Side-chain chemistry of a minibinder against ectoine dioxygenase

This site on ectoine dioxygenase, from Pseudomonadota, poses a problem of mixed chemistry. Built largely from loops, it sets nonpolar side chains among charged groups and exposed backbone, so a binder must cover the former without stranding the latter away from water or a partner. All structures and binding effects described here come from computation, not experiment.

Target sequence: MLDREQIDLYKSQGYIIPDYKIPSDVLNSIDRRITKLLEDNPQYIDNCPALLREDINFAKFCDAPGLLDIVSQLIGPNIALWNMSFFGKPAFKGKATPWHQDGEYWPIRPLATCTVWIAIDDSTSENGCVEVIPGSHKKRTLYKHKHNPSESLTLNEELLESEFNKADAVSLELTKGQISLHDVYLMHGSKPNISRYTRRGITLRLMPTSSLFSRDLADEMHRNNKKKGKLNLSEHPVLLLRGEDVCGENKFVNYN

Starting binder, 63 residues: MKITLELSLEEFREVLREFIFKEGFKYFRSDDEDGFVYELDSKDYRARFFINGNKYRFVLEEK

The two are predicted to dock like this:
Amino acid sequence: MLDREQIDLYKSQGYIIPDYKIPSDVLNSIDRRITKLLEDNPQYIDNCPALLREDINFAKFCDAPGLLDIVSQLIGPNIALWNMSFFGKPAFKGKATPWHQDGEYWPIRPLATCTVWIAIDDSTSENGCVEVIPGSHKKRTLYKHKHNPSESLTLNEELLESEFNKADAVSLELTKGQISLHDVYLMHGSKPNISRYTRRGITLRLMPTSSLFSRDLADEMHRNNKKKGKLNLSEHPVLLLRGEDVCGENKFVNYN
Amino acid sequence: MKITLELSLEEFREVLREFIFKEGFKYFRSDDEDGFVYELDSKDYRARFFINGNKYRFVLEEK
């Protein structure tokens, strides 16, 4: 559980690294399932954007003891999972992720997501850990991005350099099994991994159910971006993990 | 003028739906300790939606 000071830090800086680790048996299960996924799907070595579409049972990792209790302190007791992703930076050749804000293409209104990053491996400055711009979430706005289709990057959009200062960046270093949590508006990115140490992580994308995951908006966004090869989020499974659907319009799947 | 309504969940949903797609309607944690809030702070009014357990409150304040 977070104390008052840690909750205040999340509000002021846009992220928190709690004194919490995923239990080792759960982490080992994550590792085994990701390893199997990559063996069967080598194209996902850098990124699998939609783990729940590959295997809905990935959602069970949200049940790690204490994890959703922490999330509930940040977004409330009514929690949906709308996505899980894998991010890999293989030793020596892990790709950079450009500076960006999440949510530009997320069909969630009002935009509200708490992202949990789970470190499968140590995540350090040497192997390309997440970097953030503290406080960049506070204006509750998505800043301008430009298209950058470079094959050396994991994303095709990046923040305009005029919108932020890289000198403000802070590295989110995590040991294996630690987590970080960050606000949807937080500016973040990561450097390439040219070290001998592979860096793997998974994300849980959690939202308060007082926001709507709009499938109509998702269809509209998909039509507007079809050249990018992105998945249509209107078909995405969304799961109610805690509480009830406060907005009353979300459509959930059952996964038991 | 300030209006404060204690709402059932169904009433809260009805009021909330009028705001979901409004420009500038945003989620954040309230500093006034009423729990989690959605807010539209416009030129003419501030609308806030508070969720505290099973209690739902709507506050409309004219500027």
């Amino acid at each position: 559980m977070l104390d008052r000071e840690q909750i205040d830090l999340y509000k002021s800086q846009g992220y928190i690294i709690p004194d919490y680790k995923i239990p080792s048996d759960v982490l080992n299960s994550i590792d085994r399932r990701i390893t199997k996924l990559l063996e069967d799907n080598p194209q996902y070595i850098d990124n699998c954007p939609a783990l729940l579409r590959e295997d809905i049972n990935f959602a069970k990792f949200c049940d790690a003891p204490g994890l959703l209790d922490i999330v509930s302190q940040l977004i409330g007791p009514n929690i949906a999972l709308w996505n899980m992703s894998f991010f890999g930076k293989p030793a020596f050749k892990g790709k950079a992720t450009p500076w960006h804000q999440d949510g530009e293409y997320w069909p969630i209104r009002p935009l509200a997501t708490c992202t949990v990053w789970i470190a499968i491996d140590d995540s350090t400055s040497e192997n390309g850990c997440v970097e953030v711009i503290p406080g960049s979430h506070k204006k509750r706005t998505l800043y301008k991005h430009k298209h950058n289709p470079s094959e050396s990057l994991t994303l095709n959009e990046e923040l305009l350099e005029s919108e932020f200062n890289k000198a403000d960046a802070v590295s989110l270093e995590l040991t294996k099994g630690q987590i970080s949590l960050h606000d949807v508006y937080l500016m973040h990115g990561s450097k390439p991994n040219i070290s001998r140490y592979t860096r793997r992580g998974i994300t849980l994308r959690l939202m308060p159910t007082s926001s709507l995951f709009s499938r109509d908006l998702a269809d509209e966004m998909h039509r507007n971006n079809k050249k990018k090869g992105k998945l249509n989020l209107s078909e995405h499974p969304v799961l109610l993990l805690r509480g009830e659907d406060v907005c009353g319009e979300n459509k959930f799947v059952n996964y038991n | 003028m300030k209006i404060t309504l204690e709402l059932s969940l169904e009433e809260f949903r009805e009021v909330l739906r009028e705001f979901i797609f409004k420009e500038g309607f945003k989620y954040f944690r309230s500093d006034d300790e009423d729990g989690f809030v959605y807010e539209l702070d416009s030129k003419d009014y501030r609308a806030r939606f508070f969720i505290n357990g099973n209690k739902y409150r709507f506050v409309l304040e004219e500027k």

The binder's first helix lies along target residues E244 to E249, the following loop meets target R109, P110 and L212, and its strands reach target K11, I75 and R140. Each design is made from, and compared with, the baseline, meaning the best design so far. Residues belong to the binder unless identified as the target's.

(1) The first design is E14->K + R29->L + F36->Q. E14 has no steady contact, R29 in strand 2 lies near the like-charged target K11, and F36 in strand 3 covers target Q73 to G76. Predicted affinity increases, and all three substitutions enter the baseline. L29 rests against target Y10 and K11, Q36 touches target I75, and D34 gains a salt bridge to target R4. Relief of charge repulsion is a plausible cause, although no substitution is tested alone.

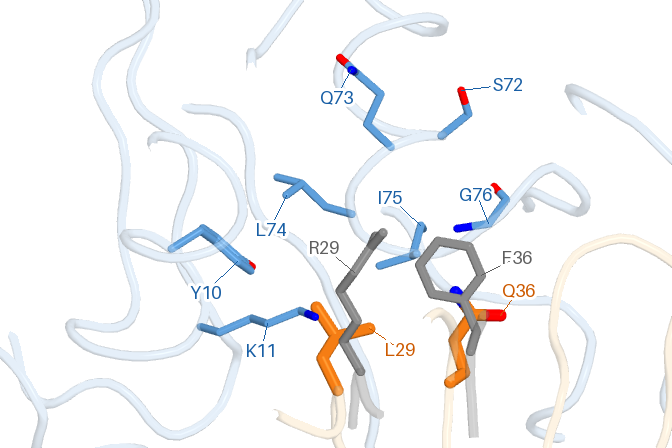
F36->Q and R29->L near target Y10, K11 and I75, with old side chains gray, new ones orange and target residues blue. In every panel, a dashed line is a polar contact in that particular model; only those that persist from model to model count as bonds in the text.

(2) D31->E lengthens a loop residue that now only grazes target K11 and K138. Predicted affinity increases, so E31 is carried forward. It forms a salt bridge with target K138, probably because the extra methylene brings the carboxylate within reach.

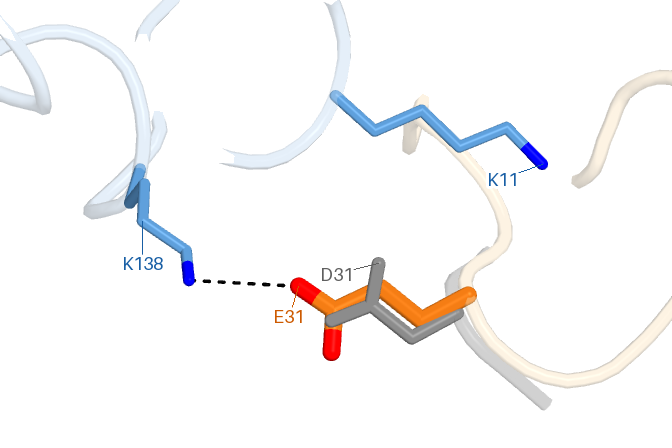
D31->E beside target K11 and K138.

(3) In R17->N + I20->W + N54->K, the original arginine pairs with target E249 and bonds to nearby backbone, I20 contacts target R109 and L212, and N54 has no steady partner. Predicted affinity decreases sharply. N17 scarcely reaches the target, W20 lies against target L212, C247 and E249, and K54 remains free. The lost salt bridge and the added bulk may both loosen the first helix.

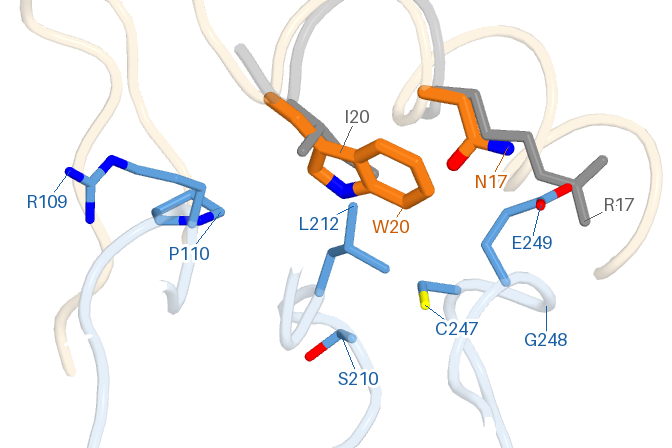
I20->W and R17->N with target R109, L212, C247 and E249.

(4) L9->K + F21->W + F25->Y alters a helix leucine against target E244 and V246, and two loop rings: F21 on target R109, L212 and S214, and F25 on target P110. A large decrease in predicted affinity follows. The binder shifts, and although K9 pairs with target E244 and W21 reaches target L217, Y25 leaves the proline. The new salt bridge apparently cannot offset the disturbed packing.

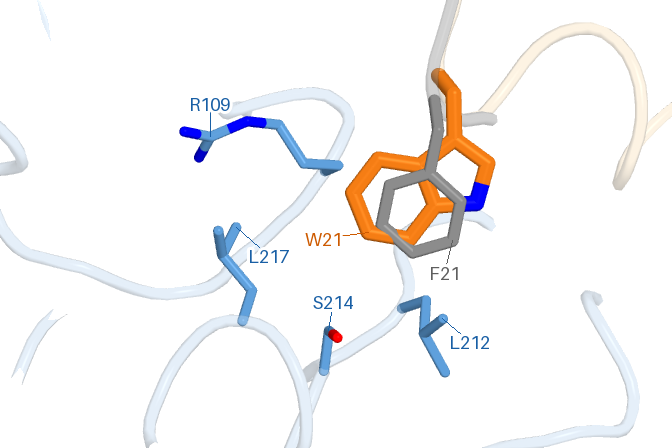
F21->W among target R109, L212, S214 and L217.

(5) L29->Y replaces the leucine touching target Y10 and K11 with an aromatic residue. Predicted affinity decreases greatly. Y29 lies instead on target I75, G76 and P77, and the repositioned binder loses the contacts of L9 and F12 with target V246. The ring seems to find another patch at the helix's expense.

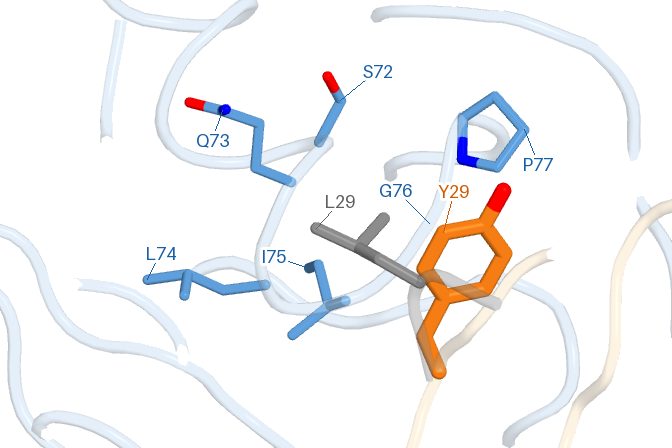
L29->Y near target I75, G76 and P77, with the old binder laid onto the new pose.

(6) The next design is R13->Y + F25->V + Y38->S. R13 hydrogen-bonds to the backbone of target D245 and V246, F25 and Y38 share target P110, and Y38 also bonds to target S210 and S211. Predicted affinity decreases steeply, and the binder cannot be placed reliably. Losing backbone bonds and two rings together may be responsible, but the effects cannot be separated.

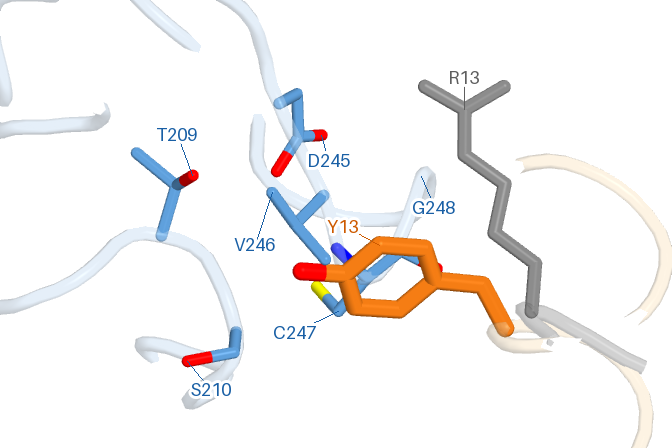
R13->Y near target D245 and V246, with the variant laid onto the earlier design's pose.

(7) F25->L exchanges the ring on target P110 for a branched aliphatic chain. Predicted affinity is essentially unchanged, and the baseline keeps F25. Leucine touches the same proline, suggesting that this contact needs nonpolar surface more than aromaticity.

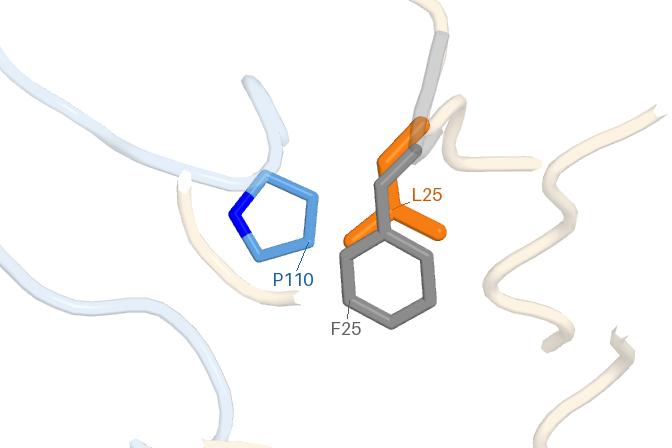
F25->L against target P110.

(8) K26->F removes a strand 2 lysine that hydrogen-bonds to the backbone of target R140. The result is a large decrease in predicted affinity. F26 settles on target P110 and S210, the binder moves, and L9 and F12 leave target V246. As in design 5, a new ring appears to gain local packing while displacing the helix.

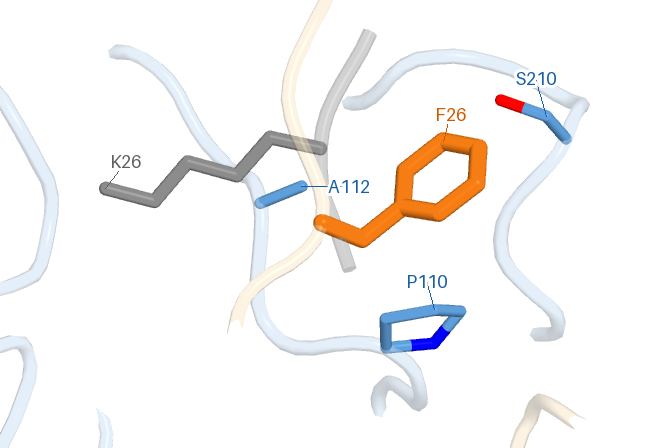
K26->F near target P110, A112 and S210, with the old binder laid onto the new pose.

(9) I20->F + G24->P + L29->R changes the isoleucine on target R109 and L212, a loop glycine without steady contacts, and the leucine on target Y10 and K11. Predicted affinity decreases severely, with no dependable binding geometry. Arginine may restore repulsion from target K11, and proline may strain the loop, but there are no contacts to confirm either idea.

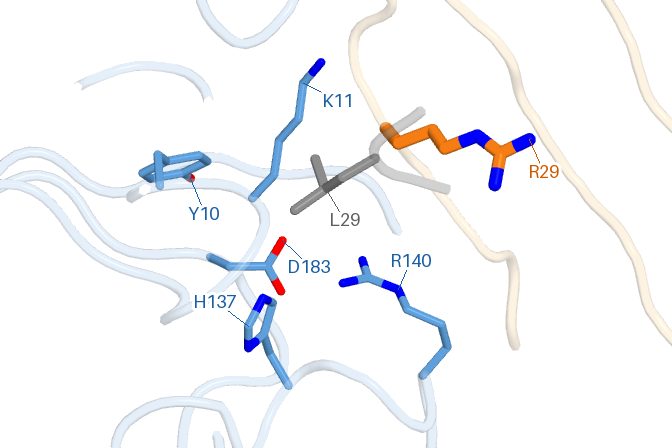
L29->R with target Y10, K11 and R140.

(10) I20->Q puts a polar amide in place of the isoleucine touching target R109 and L212. Predicted affinity holds about level, leaving the baseline as it is. Q20 hydrogen-bonds to the backbone of target R109, which may compensate for the packing it gives up.

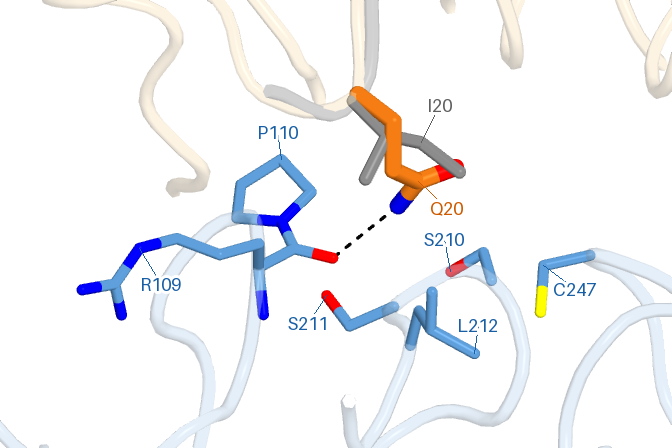
I20->Q beside target R109, P110 and L212.

(11) L29->F introduces a ring without a hydroxyl where leucine meets target Y10 and K11. Predicted affinity decreases sharply. Like tyrosine, F29 moves to target I75, G76 and P77, and the shift separates L9 and F12 from target V246. The shared behavior implicates the ring itself.

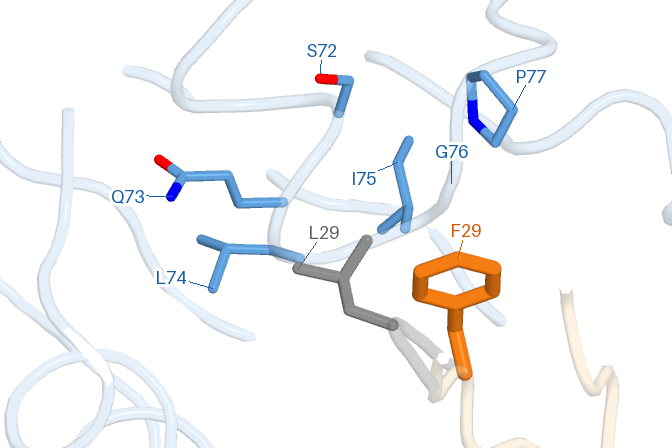
L29->F near target I75, G76 and P77, with the old binder laid onto the new pose.

(12) K26->Y replaces the lysine bonded to the backbone of target R140. Predicted affinity decreases, though less than with phenylalanine. Y26 contacts target P110, A112 and S210, and again the binder shifts and L9 and F12 lose their partners. A hydrogen bond from Y26 to target S210 may soften the penalty.

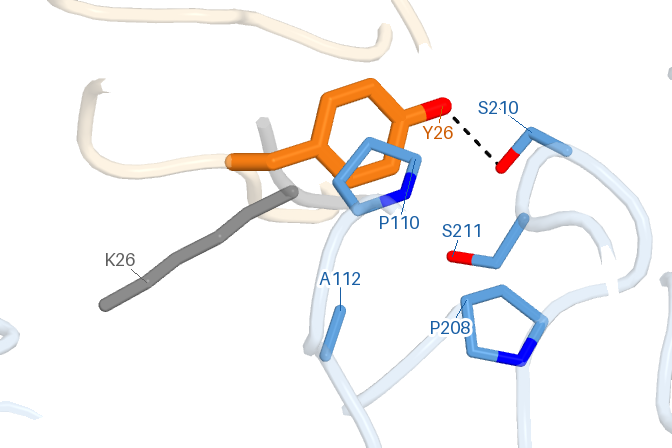
K26->Y near target P110, A112 and S210, with the old binder laid onto the new pose.

(13) L16->F + I20->F + Q36->F adds three rings where L16 touches target S210 and C247, I20 touches target R109 and L212, and Q36 touches target I75. The decrease in predicted affinity is large. F16 and F20 both meet target P110, F36 spreads over target Q73 to P77, and L9 loses its contacts. Crowding around the proline is possible, but no single ring can be blamed.

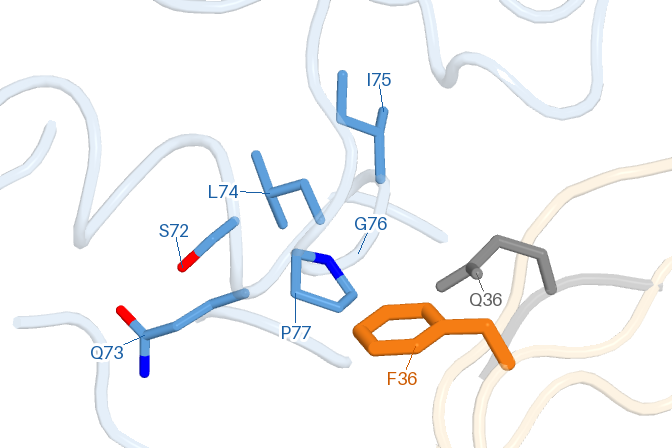
Q36->F along target S72 to P77.

(14) L29->Q places a neutral polar side chain at the position touching target Y10 and K11. There is little change in predicted affinity, and L29 stays. Q29 retains contact with target K11 and bonds to the backbone of target L74. This position thus seems to accept polarity in an uncharged, nonaromatic side chain.

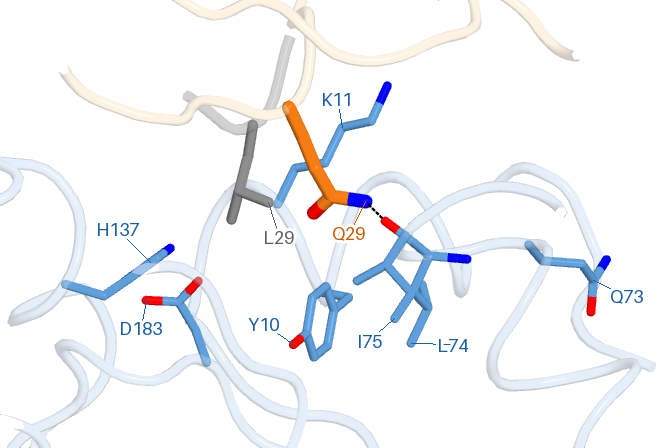
L29->Q with target Y10, K11 and L74.

(15) L9->S + L16->K + K26->Y replaces L9 on target E244 and V246, L16 on target S210 and C247, and the lysine bonded to target R140. Predicted affinity decreases greatly, and no reliable arrangement emerges. Y26 is already unfavorable alone, and making the helix face polar probably adds to the cost.

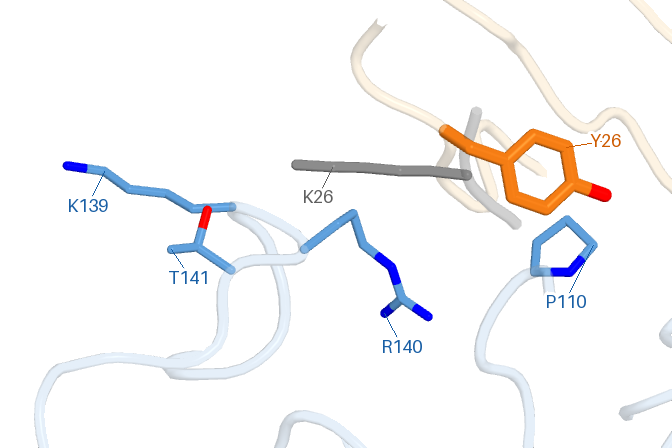
K26->Y near target K139 and R140, with the variant laid onto the earlier design's pose.

(16) Y38->F removes the hydroxyl from a strand 3 ring that lies on target P110 and S210 and hydrogen-bonds to target S210 and S211. Predicted affinity increases, and F38 joins the baseline. The ring keeps its packing, while Y27 gains contact with target P110 and Y56 with target V246. The hydroxyl's bonds may not repay the cost of removing it from water, although the contacts alone do not establish this.

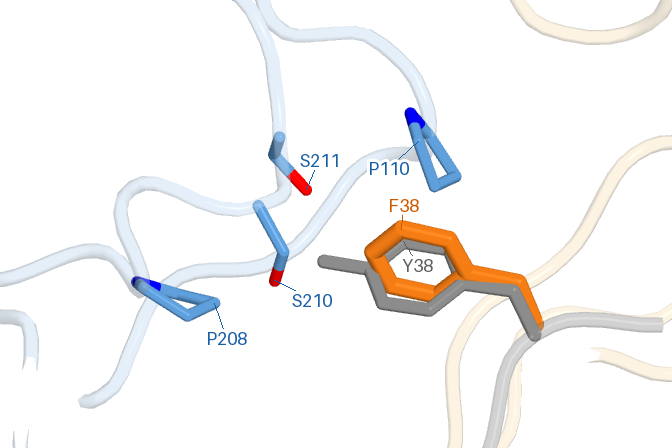
Y38->F among target P110, P208, S210 and S211.

Design 16 is the best overall, combining E14->K + R29->L + D31->E + F36->Q + Y38->F. Its predicted affinity is far above that of the start, and its interface is modelled with confidence.

Final sequence: MKITLELSLEEFRKVLREFIFKEGFKYFLSEDEDGQVFELDSKDYRARFFINGNKYRFVLEEK

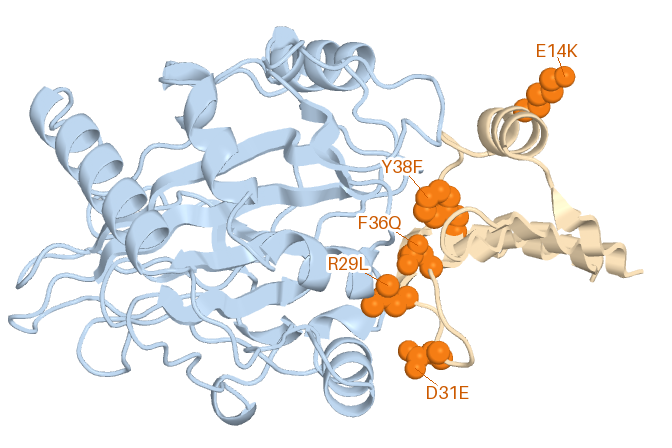
The final complex, with the target pale blue, the binder pale orange and side chains that differ from the start as orange spheres.

The predictions favor a binder that keeps its first helix seated, with nonpolar L9, F12 and L16 against target V246 and C247, R13 bonded to the neighboring backbone, and R17 paired with target E249. Support for these positions, and for F21 on target L212, comes from contacts and combined substitutions. Around target P110, the predictions favor nonpolar packing, with phenylalanine or leucine at position 25 and phenylalanine over tyrosine at 38. Position 20 accepts isoleucine or glutamine.

Toward the target's basic residues, the favored choices are lysine at 26, leucine or glutamine at 29, and glutamate at 31, although its salt bridge to target K138 does not persist in the final model. The clearest things to avoid are aromatic rings at 26 and 29, which make new contacts but shift the binder and decrease predicted affinity. More tentatively, the predictions also disfavor positive charge beside target K11, bulky rings at 20, and polar replacements on the helix's nonpolar face.